# Mutating a nanobody against VPS13D

The target is human intermembrane lipid transfer protein VPS13D: LKIFISAPYWLINKTGLPLIFRQDNAKTDAAGQFEEHELARSLSPLLFCYADKEQPNLCTMRIGRGIHPEGMPGWCQGFSLDGGSGVRALKVIQQGNRPGLIYNIGIDVKKGRGRYIDTCMVIFAPRYLLDNKSSHKLAFAQREFARGQGTANPEGYISTLPGSSVVFHWPRNDYDQLLCVRLMDVPNCIWSGGFEVNKNNSFHINMRDTLGKCFFLRVEITLRGATYRISFSDTDQLPPPFRIDNFSKVPVVFTQHGVAEPRLRTEVKPMTSLDYAWDEPTL

The starting nanobody, numbered sequentially: EVQLVESGGGLVQPGGSLRLSCAASGFTFSSHWMSWVRQAPGKGLEWVATIKQDGSEKYYVDSVKGRFTISRDNAKKSLYLQMNSLRAEDTAVYYCARETFKYSPWGFTWEYDHRGQGTLVTVSS

Computed backbone of the complex, before any changes:
């Protein structure tokens, strides 16, 4: 007679945030969790199992109360610890259901190896990391807050110095999840068009000043474990995808199809060339 | 310079109504969420209601739901609070507040970056 005890799930908190876990719809939190010890959980795995046999094998999580003592952290939608990568939005709810704080948490499930083959390691990390590999100070904002000339809310953006990175969380889940960027060290630089950051991709992003001059960054988006790393770099060694040559004696004006904004017109002077990348990457 | 000027307060009997107004200047009013907050004598500030920049979303503290209505007129750069079925516990100085959000180490946060001098509402028989 052999008795095999299944290895528990190891929940590994790499978010830098206090997290509390439980089986979804269970009446009690997982054992061994205390709000005053939540930071210790970020350094050590939580051993987790589905103890409630009358509920589905789904896990849920919330932000610990210690960083927002007057907020109401909500439990996220249940997720399988046996699934692949995923993401959850953790909310700290405000009175009257007004918009509150939101944290985007990536989930990466790894099976154990060797003697630990029956153990699942579940890693929780910030879903988005903005990595500024360019020579410019950059500002980032969700598209809804970056519309028009980009100054409607001068504190509604996050910034990075050259060579630095920062964790990003969407301010709103109910707005389009499109990111915009602008150069902070170029006078009158206007926000780029919105782009997606929730899939692997590589492209150039176009930003303009108020005179219509184009500036470019190379964007590389790679899922690494639970986290999309979104890298921004200069284009000196990797120029934009298009070059427009005007071999005529007259100026040529063009626009991206479907873009009506007059400031996004591009003039190519007679007998000159210019580089170009789409103003609105999602069109 | 951002300015917010409240008006419309006064003395009213329980069950009565008042309409508060807030005139805004010095910023693009239509780009900001706006709130009413109040301070009862001897107490801290209490959030009352919030309205989105285009008026499409409105939020109220539970104690005033069904009695108070927040509204705005972006052409007139004005914020309003219609207060019906007033109770003694609604007695407070009411402030018009501009909301903003900004980055913090804990993500984006909602804050009031300006408020007016307030208008006193007294509900007493």
């Amino acid at each position: 007679l052999k008795i095999f005890i299944s290895a528990p799930y190891w929940l590994i908190n790499k978010t830098g945030l206090p997290l509390i876990f439980r089986q979804d719809n269970a009446k009690t939190d997982a054992a061994g969790q205390f709000e005053e010890h939540e930071l210790a959980r970020s350094l050590s795995p939580l051993l987790f199992c589905y103890a409630d046999k009358e509920q589905p094998n789904l896990c849920t999580m919330r932000i610990g109360r210690g960083i927002h003592p007057e907020g109401m952290p909500g439990w996220c939608q249940g997720f399988s610890l046996d699934g692949g990568s995923g993401v959850r939005a953790l909310k700290v709810i405000q009175q009257g259901n007004r918009p509150g704080l939101i944290y985007n948490i990536g989930i990466d499930v790894k099976k154990g190896r060797g003697r630990y083959i029956d153990t699942c390691m579940v890693i929780f990390a910030p879903r988005y990391l903005l990595d500024n590999k360019s020579s410019h100070k950059l500002a980032f904002a969700q598209r809804e807050f970056a519309r028009g000339q980009g100054t409607a809310n001068p504190e509604g953006y996050i910034s990075t110095l050259p060579g630095s990175s920062v964790v990003f969380h969407w301010p709103r889940n109910d707005y389009d999840q499109l990111l915009c960027v602008r150069l902070m060290d170029v006078p009158n630089c206007i926000w780029s068009g919105g782009f997606e950051v929730n899939k692997n991709n590589s492209f150039h992003i176009n930003m303009r000043d108020t005179l219509g001059k184009c500036f470019f960054l190379r964007v590389e988006i790679t899922l690494r474990g639970a986290t999309y790393r979104i890298s921004f770099s200069d284009t000196d060694q990797l120029p934009p995808p298009f070059r427009i040559d005007n071999f005529s004696k007259v100026p040529v004006v063009f626009t991206q199809h479907g873009v009506a904004e007059p400031r996004l017109r591009t003039e190519v002077k007679p007998m000159t060339s210019l580089d170009y990348a789409w103003d609105e990457p999602t069109l | 310079e951002v300015q917010l000027v409240e008006s419309g307060g006064g003395l009213v009997q329980p069950g009565g109504s008042l309409r508060l107004s807030c005139a805004a200047s010095g910023f693009t009013f239509s780009s900001h969420w706006m709130s009413w907050v109040r301070q009862a004598p001897g107490k801290g500030l209490e959030w009352v209601a919030t309205i989105k920049q285009d008026g499409s979303e409105k939020y109220y503290v539970d104690s005033v739901k069904g009695r108070f209505t927040i509204s705005r007129d972006n052409a007139k750069k004005s914020l309003y609070l219609q207060m019906n079925s007033l109770r003694a516990e609604d007695t407070a100085v009411y402030y018009c507040a501009r909301e903003t959000f900004k980055y913090s180490p804990w993500g984006f946060t909602w804050e009031y970056d300006h408020r007016g001098q307030g208008t006193l509402v007294t509900v007493s028989s």

All structures and binding outcomes here come from computation rather than measurement.

## Variant 1: F101L and T109Y

The binder with F101L and T109Y is predicted to underperform its parent, the starting nanobody. In the parent's CDR3, Phe101 rests against target Phe145 and Gly156, while Thr109 touches target Leu101. The variant cannot be placed reliably on the target, so its contacts offer no explanation. Neither mutation is kept.

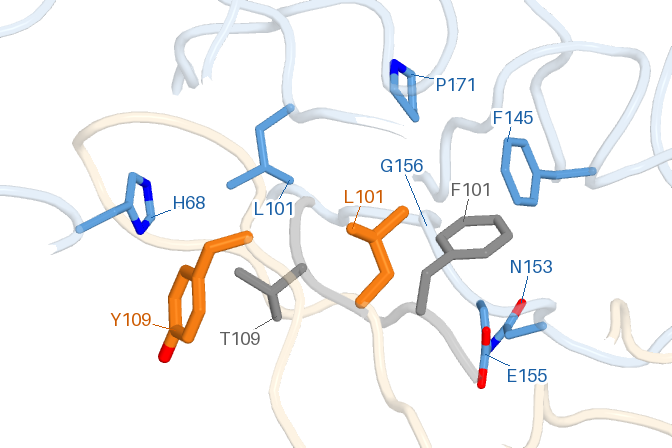
F101L and T109Y near target Leu101, Phe145 and Gly156, with old side chains gray, new ones orange and target residues blue. In every panel, a dashed line is a polar contact in that particular model; the text follows the consensus of the predictions, so the two can differ.

## Variant 2: F101H and W106I

F101H and W106I change CDR3, and the predicted result is a large impairment of binding. The parent's Trp106 lies against target Leu17 and Ile67. Shrinking two large hydrophobic side chains may remove too much buried surface, but the modelled placement is too uncertain to tell. The parent stays.

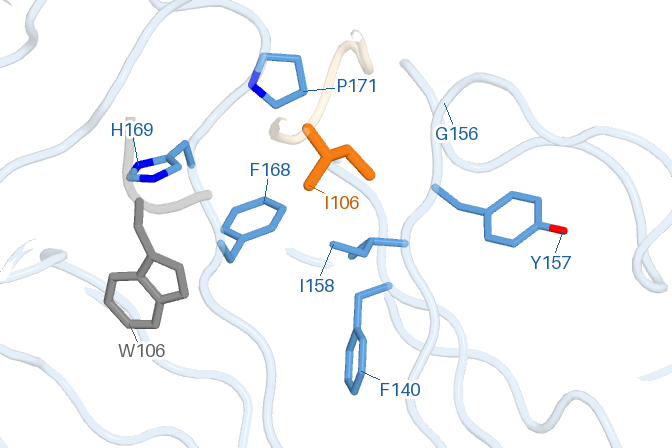
W106I, with the old binder overlaid on the new pose, near target Tyr157, Ile158 and Phe168.

## Variant 3: F101L and W110Y

Grafting F101L and W110Y onto the parent improves its predicted grip. Binder Leu101 loses contact with target Phe145 but preserves the main-chain hydrogen bond to Gly156. Further along CDR3, Tyr110 meets target Arg98, whereas tryptophan met Pro99.

Leucine at 101 is evidently acceptable here, which casts suspicion on T109Y in variant 1, although none of these mutations is tested alone. This variant becomes the parent.

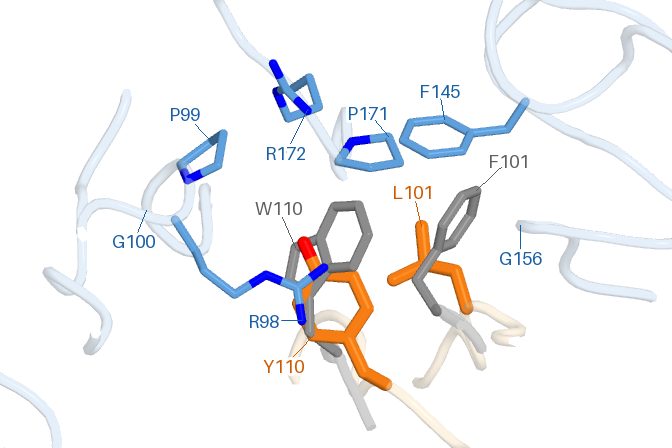
F101L and W110Y beside target Arg98, Pro99, Phe145 and Gly156.

## Variant 4: W106H

The binder with W106H is expected to match the parent. Histidine touches target Ile67 in place of Leu17, and its backbone still hydrogen bonds to target Tyr103. That bond requires no particular side chain, which may explain why a smaller ring is tolerated. Trp106 stays.

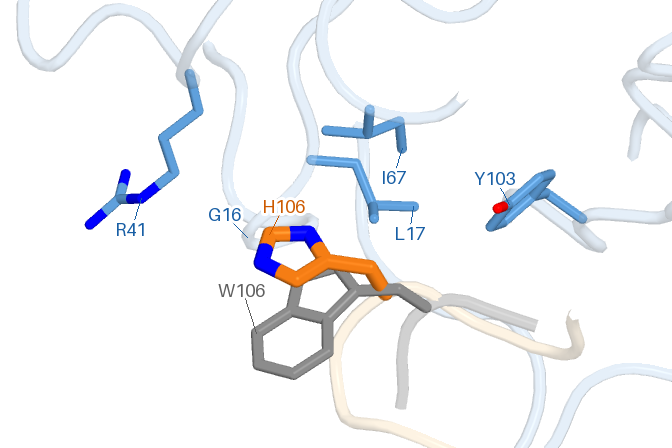
W106H beside target Leu17, Ile67 and Tyr103.

## Variant 5: H32Y and W106H

Changing the binder by H32Y and W106H has no net effect on computed binding. In CDR1, His32 only grazes target Glu155, while Tyr32 lies against Asn153 and hydrogen bonds to its backbone. However, binder position 106 loses target Leu17, and Tyr110 loses target Arg98. Gains and losses may cancel, and the parent is retained.

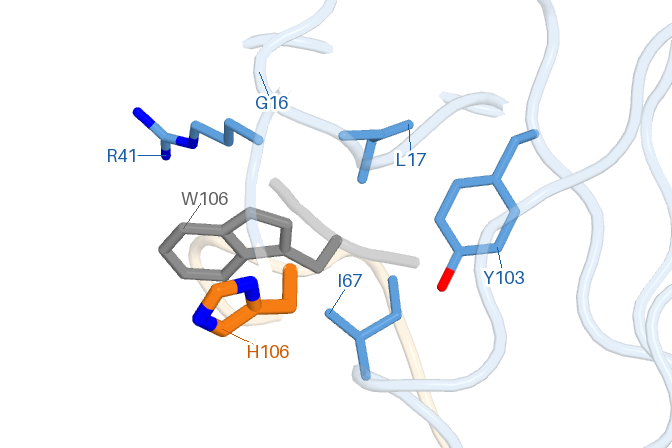
W106H with target Leu17, Arg41, Ile67 and Tyr103.

## Variant 6: W106Y

Introducing W106Y slightly improves the modelled grip. Tyr106 reaches both Leu17 and Ile67 on the target, where this parent's tryptophan reaches only Leu17, and the backbone bond to target Tyr103 persists. A six-membered ring may fit these aliphatic side chains a little better. W106Y is carried forward.

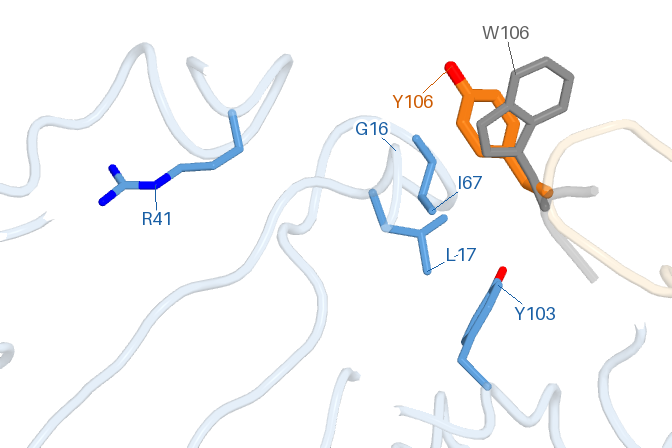
W106Y beside target Leu17, Ile67 and Tyr103.

## Variant 7: Q53Y, K102T and Y110W

With Q53Y, K102T and Y110W, the binder falls short of the parent in predicted binding. In CDR2, Tyr53 keeps glutamine's contact with target Arg147 and adds hydrogen bonds to Glu144. Neither lysine nor threonine at binder position 102 holds a steady contact.

Trp110 meets target Phe145 instead of Leu101, and nearby binder Tyr112 loses its hydrogen bond to target Arg98. The bulkier indole may unsettle this end of CDR3, consistent with variant 3, but the three effects cannot be separated. All are dropped.

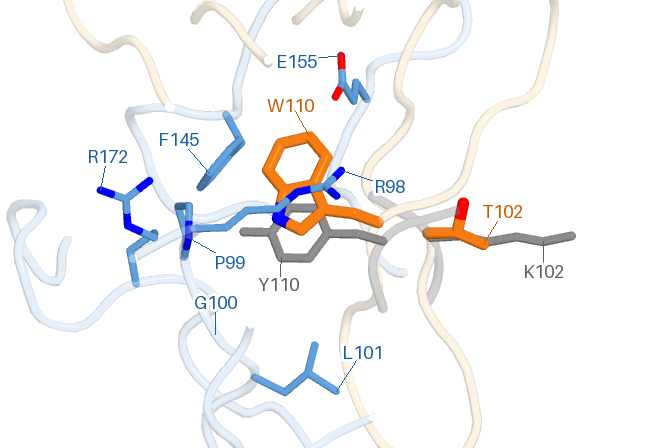
Y110W and K102T near target Arg98, Leu101, Phe145 and Glu155.

## Variant 8: S31V and Y106L

S31V and Y106L alter the binder, and predicted binding suffers. In CDR1, Val31 gains contacts with target Gln149 and Ala152, where serine only skimmed Glu155. Leu106 keeps the same partners as tyrosine, so the local contacts do not explain the decline. It may reflect losses elsewhere, including the salt bridge from binder Glu99 to target Arg98. The parent stands.

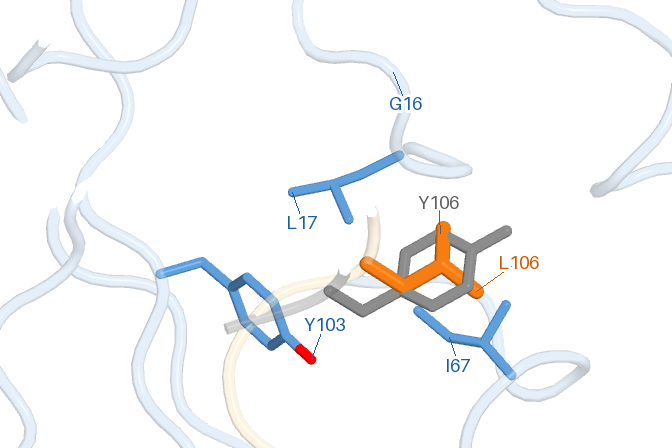
Y106L beside target Leu17, Ile67 and Tyr103.

## Variant 9: Q53H, Y106W and F108Y

Grafting Q53H, Y106W and F108Y onto the parent leaves its predicted grip about the same. His53 adds a hydrogen bond to target Arg147, and Trp106 trades target Leu17 for Arg41. In CDR3, Tyr108 keeps target Ile158 and Pro171 but exchanges Gly156 and Phe168 for His169. These look like roughly even trades, and none is adopted.

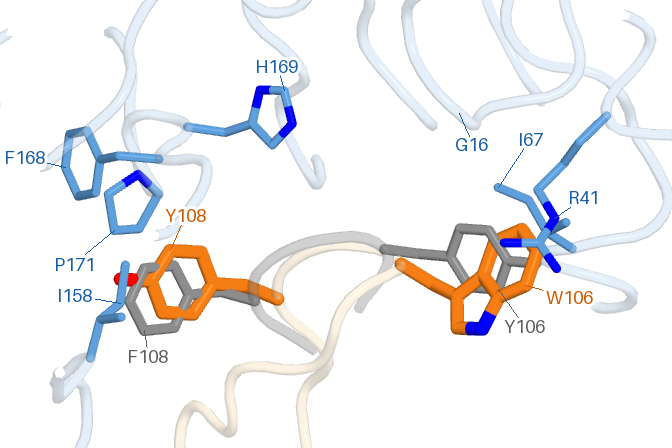
F108Y and Y106W among target Arg41, Ile67, Ile158, His169 and Pro171.

## Variant 10: E57F and Y103V

The binder with E57F and Y103V is computed to bind about as well as the parent. In CDR2, Glu57 forms a salt bridge with target Arg172 and a hydrogen bond with Tyr175, while phenylalanine finds no lasting partner. In CDR3, the short Val103 gives up tyrosine's close packing against target Ile158 and Val166 and its bond to the Val167 backbone.

New hydrogen bonds from binder His32 and Trp33 to target Glu155 and Tyr175, respectively, may compensate. The parent is kept.

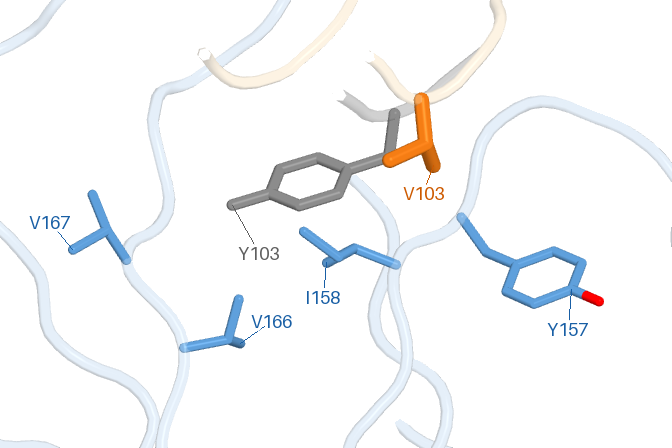
Y103V near target Ile158, Val166 and Val167.

## Variant 11: Q53Y and Y103W

The binder is changed by Q53Y and Y103W, and the prediction is enhanced binding. Gln53 simply rests against target Arg147. Tyr53 does so too, while hydrogen bonding to both the side chain and backbone of target Glu144.

Binder Trp103 retains tyrosine's contacts with target Ile158 and Val166 and the bond to the Val167 backbone. Its indole offers a broader hydrophobic face while remaining a hydrogen bond donor, which may suit these strand residues. Both mutations pass into the new parent.

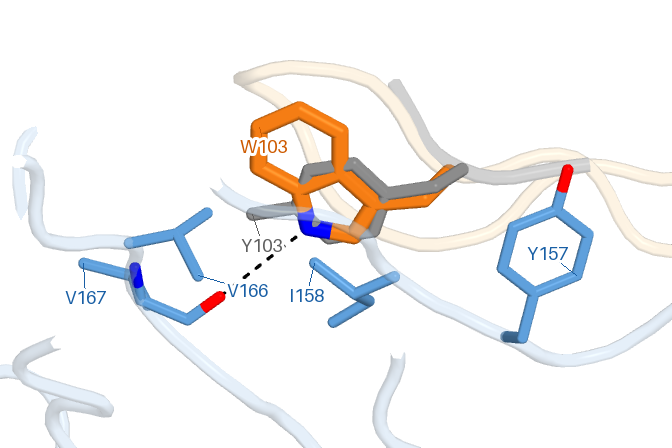
Y103W near target Ile158, Val166 and Val167.

## Variant 12: L101M and Y106H

Adding L101M and Y106H loosens the parent's modelled grip. Met101 keeps target Pro171 and the main-chain bond to Gly156, but its packing shifts from Phe145 to Gly156. His106 preserves tyrosine's contacts, while binder Tyr53 loses a hydrogen bond to target Glu144.

Because histidine at 106 is tolerated in variant 4, the flexible methionine is a plausible cause, though giving up Tyr106 may also cost something. Neither mutation is kept.

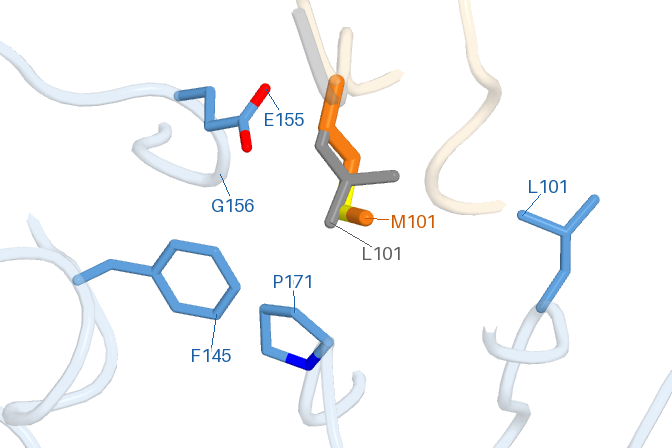
L101M beside target Phe145, Gly156 and Pro171.

## Variant 13: Y53Q

The binder with Y53Q is predicted to bind less well than the parent. Glutamine loses the bonds to target Glu144 and the contact with Arg147, merely brushing Asn153 and Glu155. This reversal isolates one mutation from variant 11: Tyr53 contributes in this parent, probably by combining ring packing with a well-placed hydroxyl. It also suggests that variant 7's setback comes from its other mutations. Tyr53 stays.

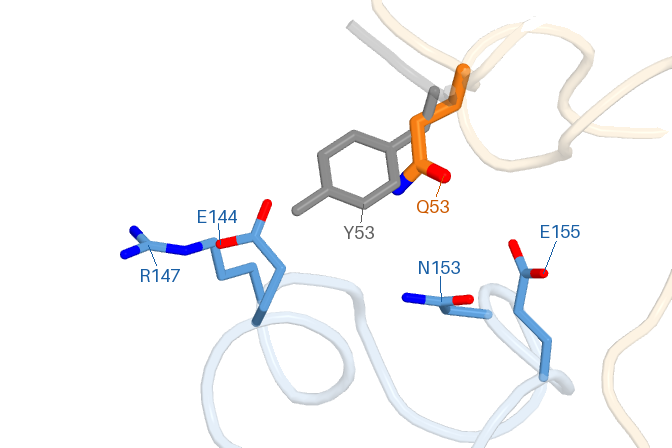
Y53Q among target Glu144, Arg147, Asn153 and Glu155.

## Variant 14: Y110S

The mutation Y110S impairs computed binding. In this parent, Tyr110 nestles against target Gln94, Arg98 and Leu101 and hydrogen bonds to the Pro99 backbone. Serine hardly reaches Arg98, and binder Leu101 also loses its bond to target Gly156. A hydroxyl seems insufficient without the ring that positions it. Tyr110 is retained.

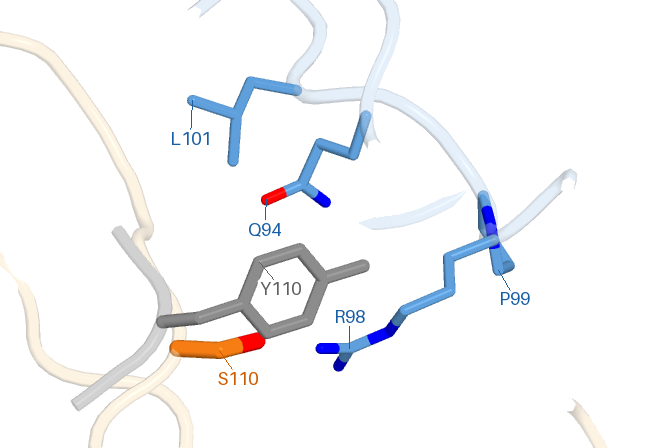
Y110S beside target Gln94, Arg98, Pro99 and Leu101.

## The design with Q53Y, F101L, Y103W, W106Y and W110Y

Variant 11 is the best overall. It is predicted to bind far better than the starting nanobody, with moderate confidence in its modelled interface.

Its sequence: EVQLVESGGGLVQPGGSLRLSCAASGFTFSSHWMSWVRQAPGKGLEWVATIKYDGSEKYYVDSVKGRFTISRDNAKKSLYLQMNSLRAEDTAVYYCARETLKWSPYGFTYEYDHRGQGTLVTVSS

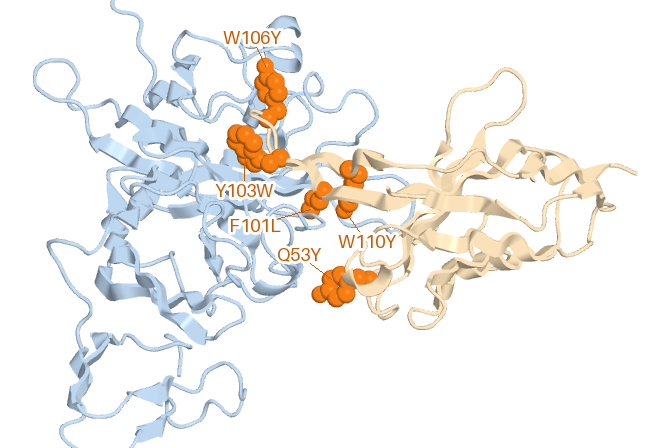
The whole final complex, with the target pale blue, the binder pale orange and the side chains that differ from the start as orange spheres.

## What VPS13D wants from a binder

The predictions favor tyrosines that both pack and hydrogen bond at binder positions 53, facing target Glu144 and Arg147, and 110, facing the target loop around Arg98. Single mutations support both choices.

Elsewhere in CDR3, they slightly favor tyrosine over tryptophan at 106, near target Ile67. Leucine at 101, against target Phe145 and Pro171, and tryptophan at 103, over target Ile158 and Val166, are supported only in combinations. An aromatic ring at 108 covers target Ile158 and Pro171.

In the final model, binder Lys52, Glu57 and Glu99 form salt bridges with target Glu144, Arg172 and Arg98, respectively, although variant 10 suggests that other contacts can replace them.

The predictions argue against glutamine at 53 and serine at 110. More tentatively, since these come with other mutations, they disfavor histidine or methionine at 101, aliphatic residues at 106, tyrosine at 109 and tryptophan at 110.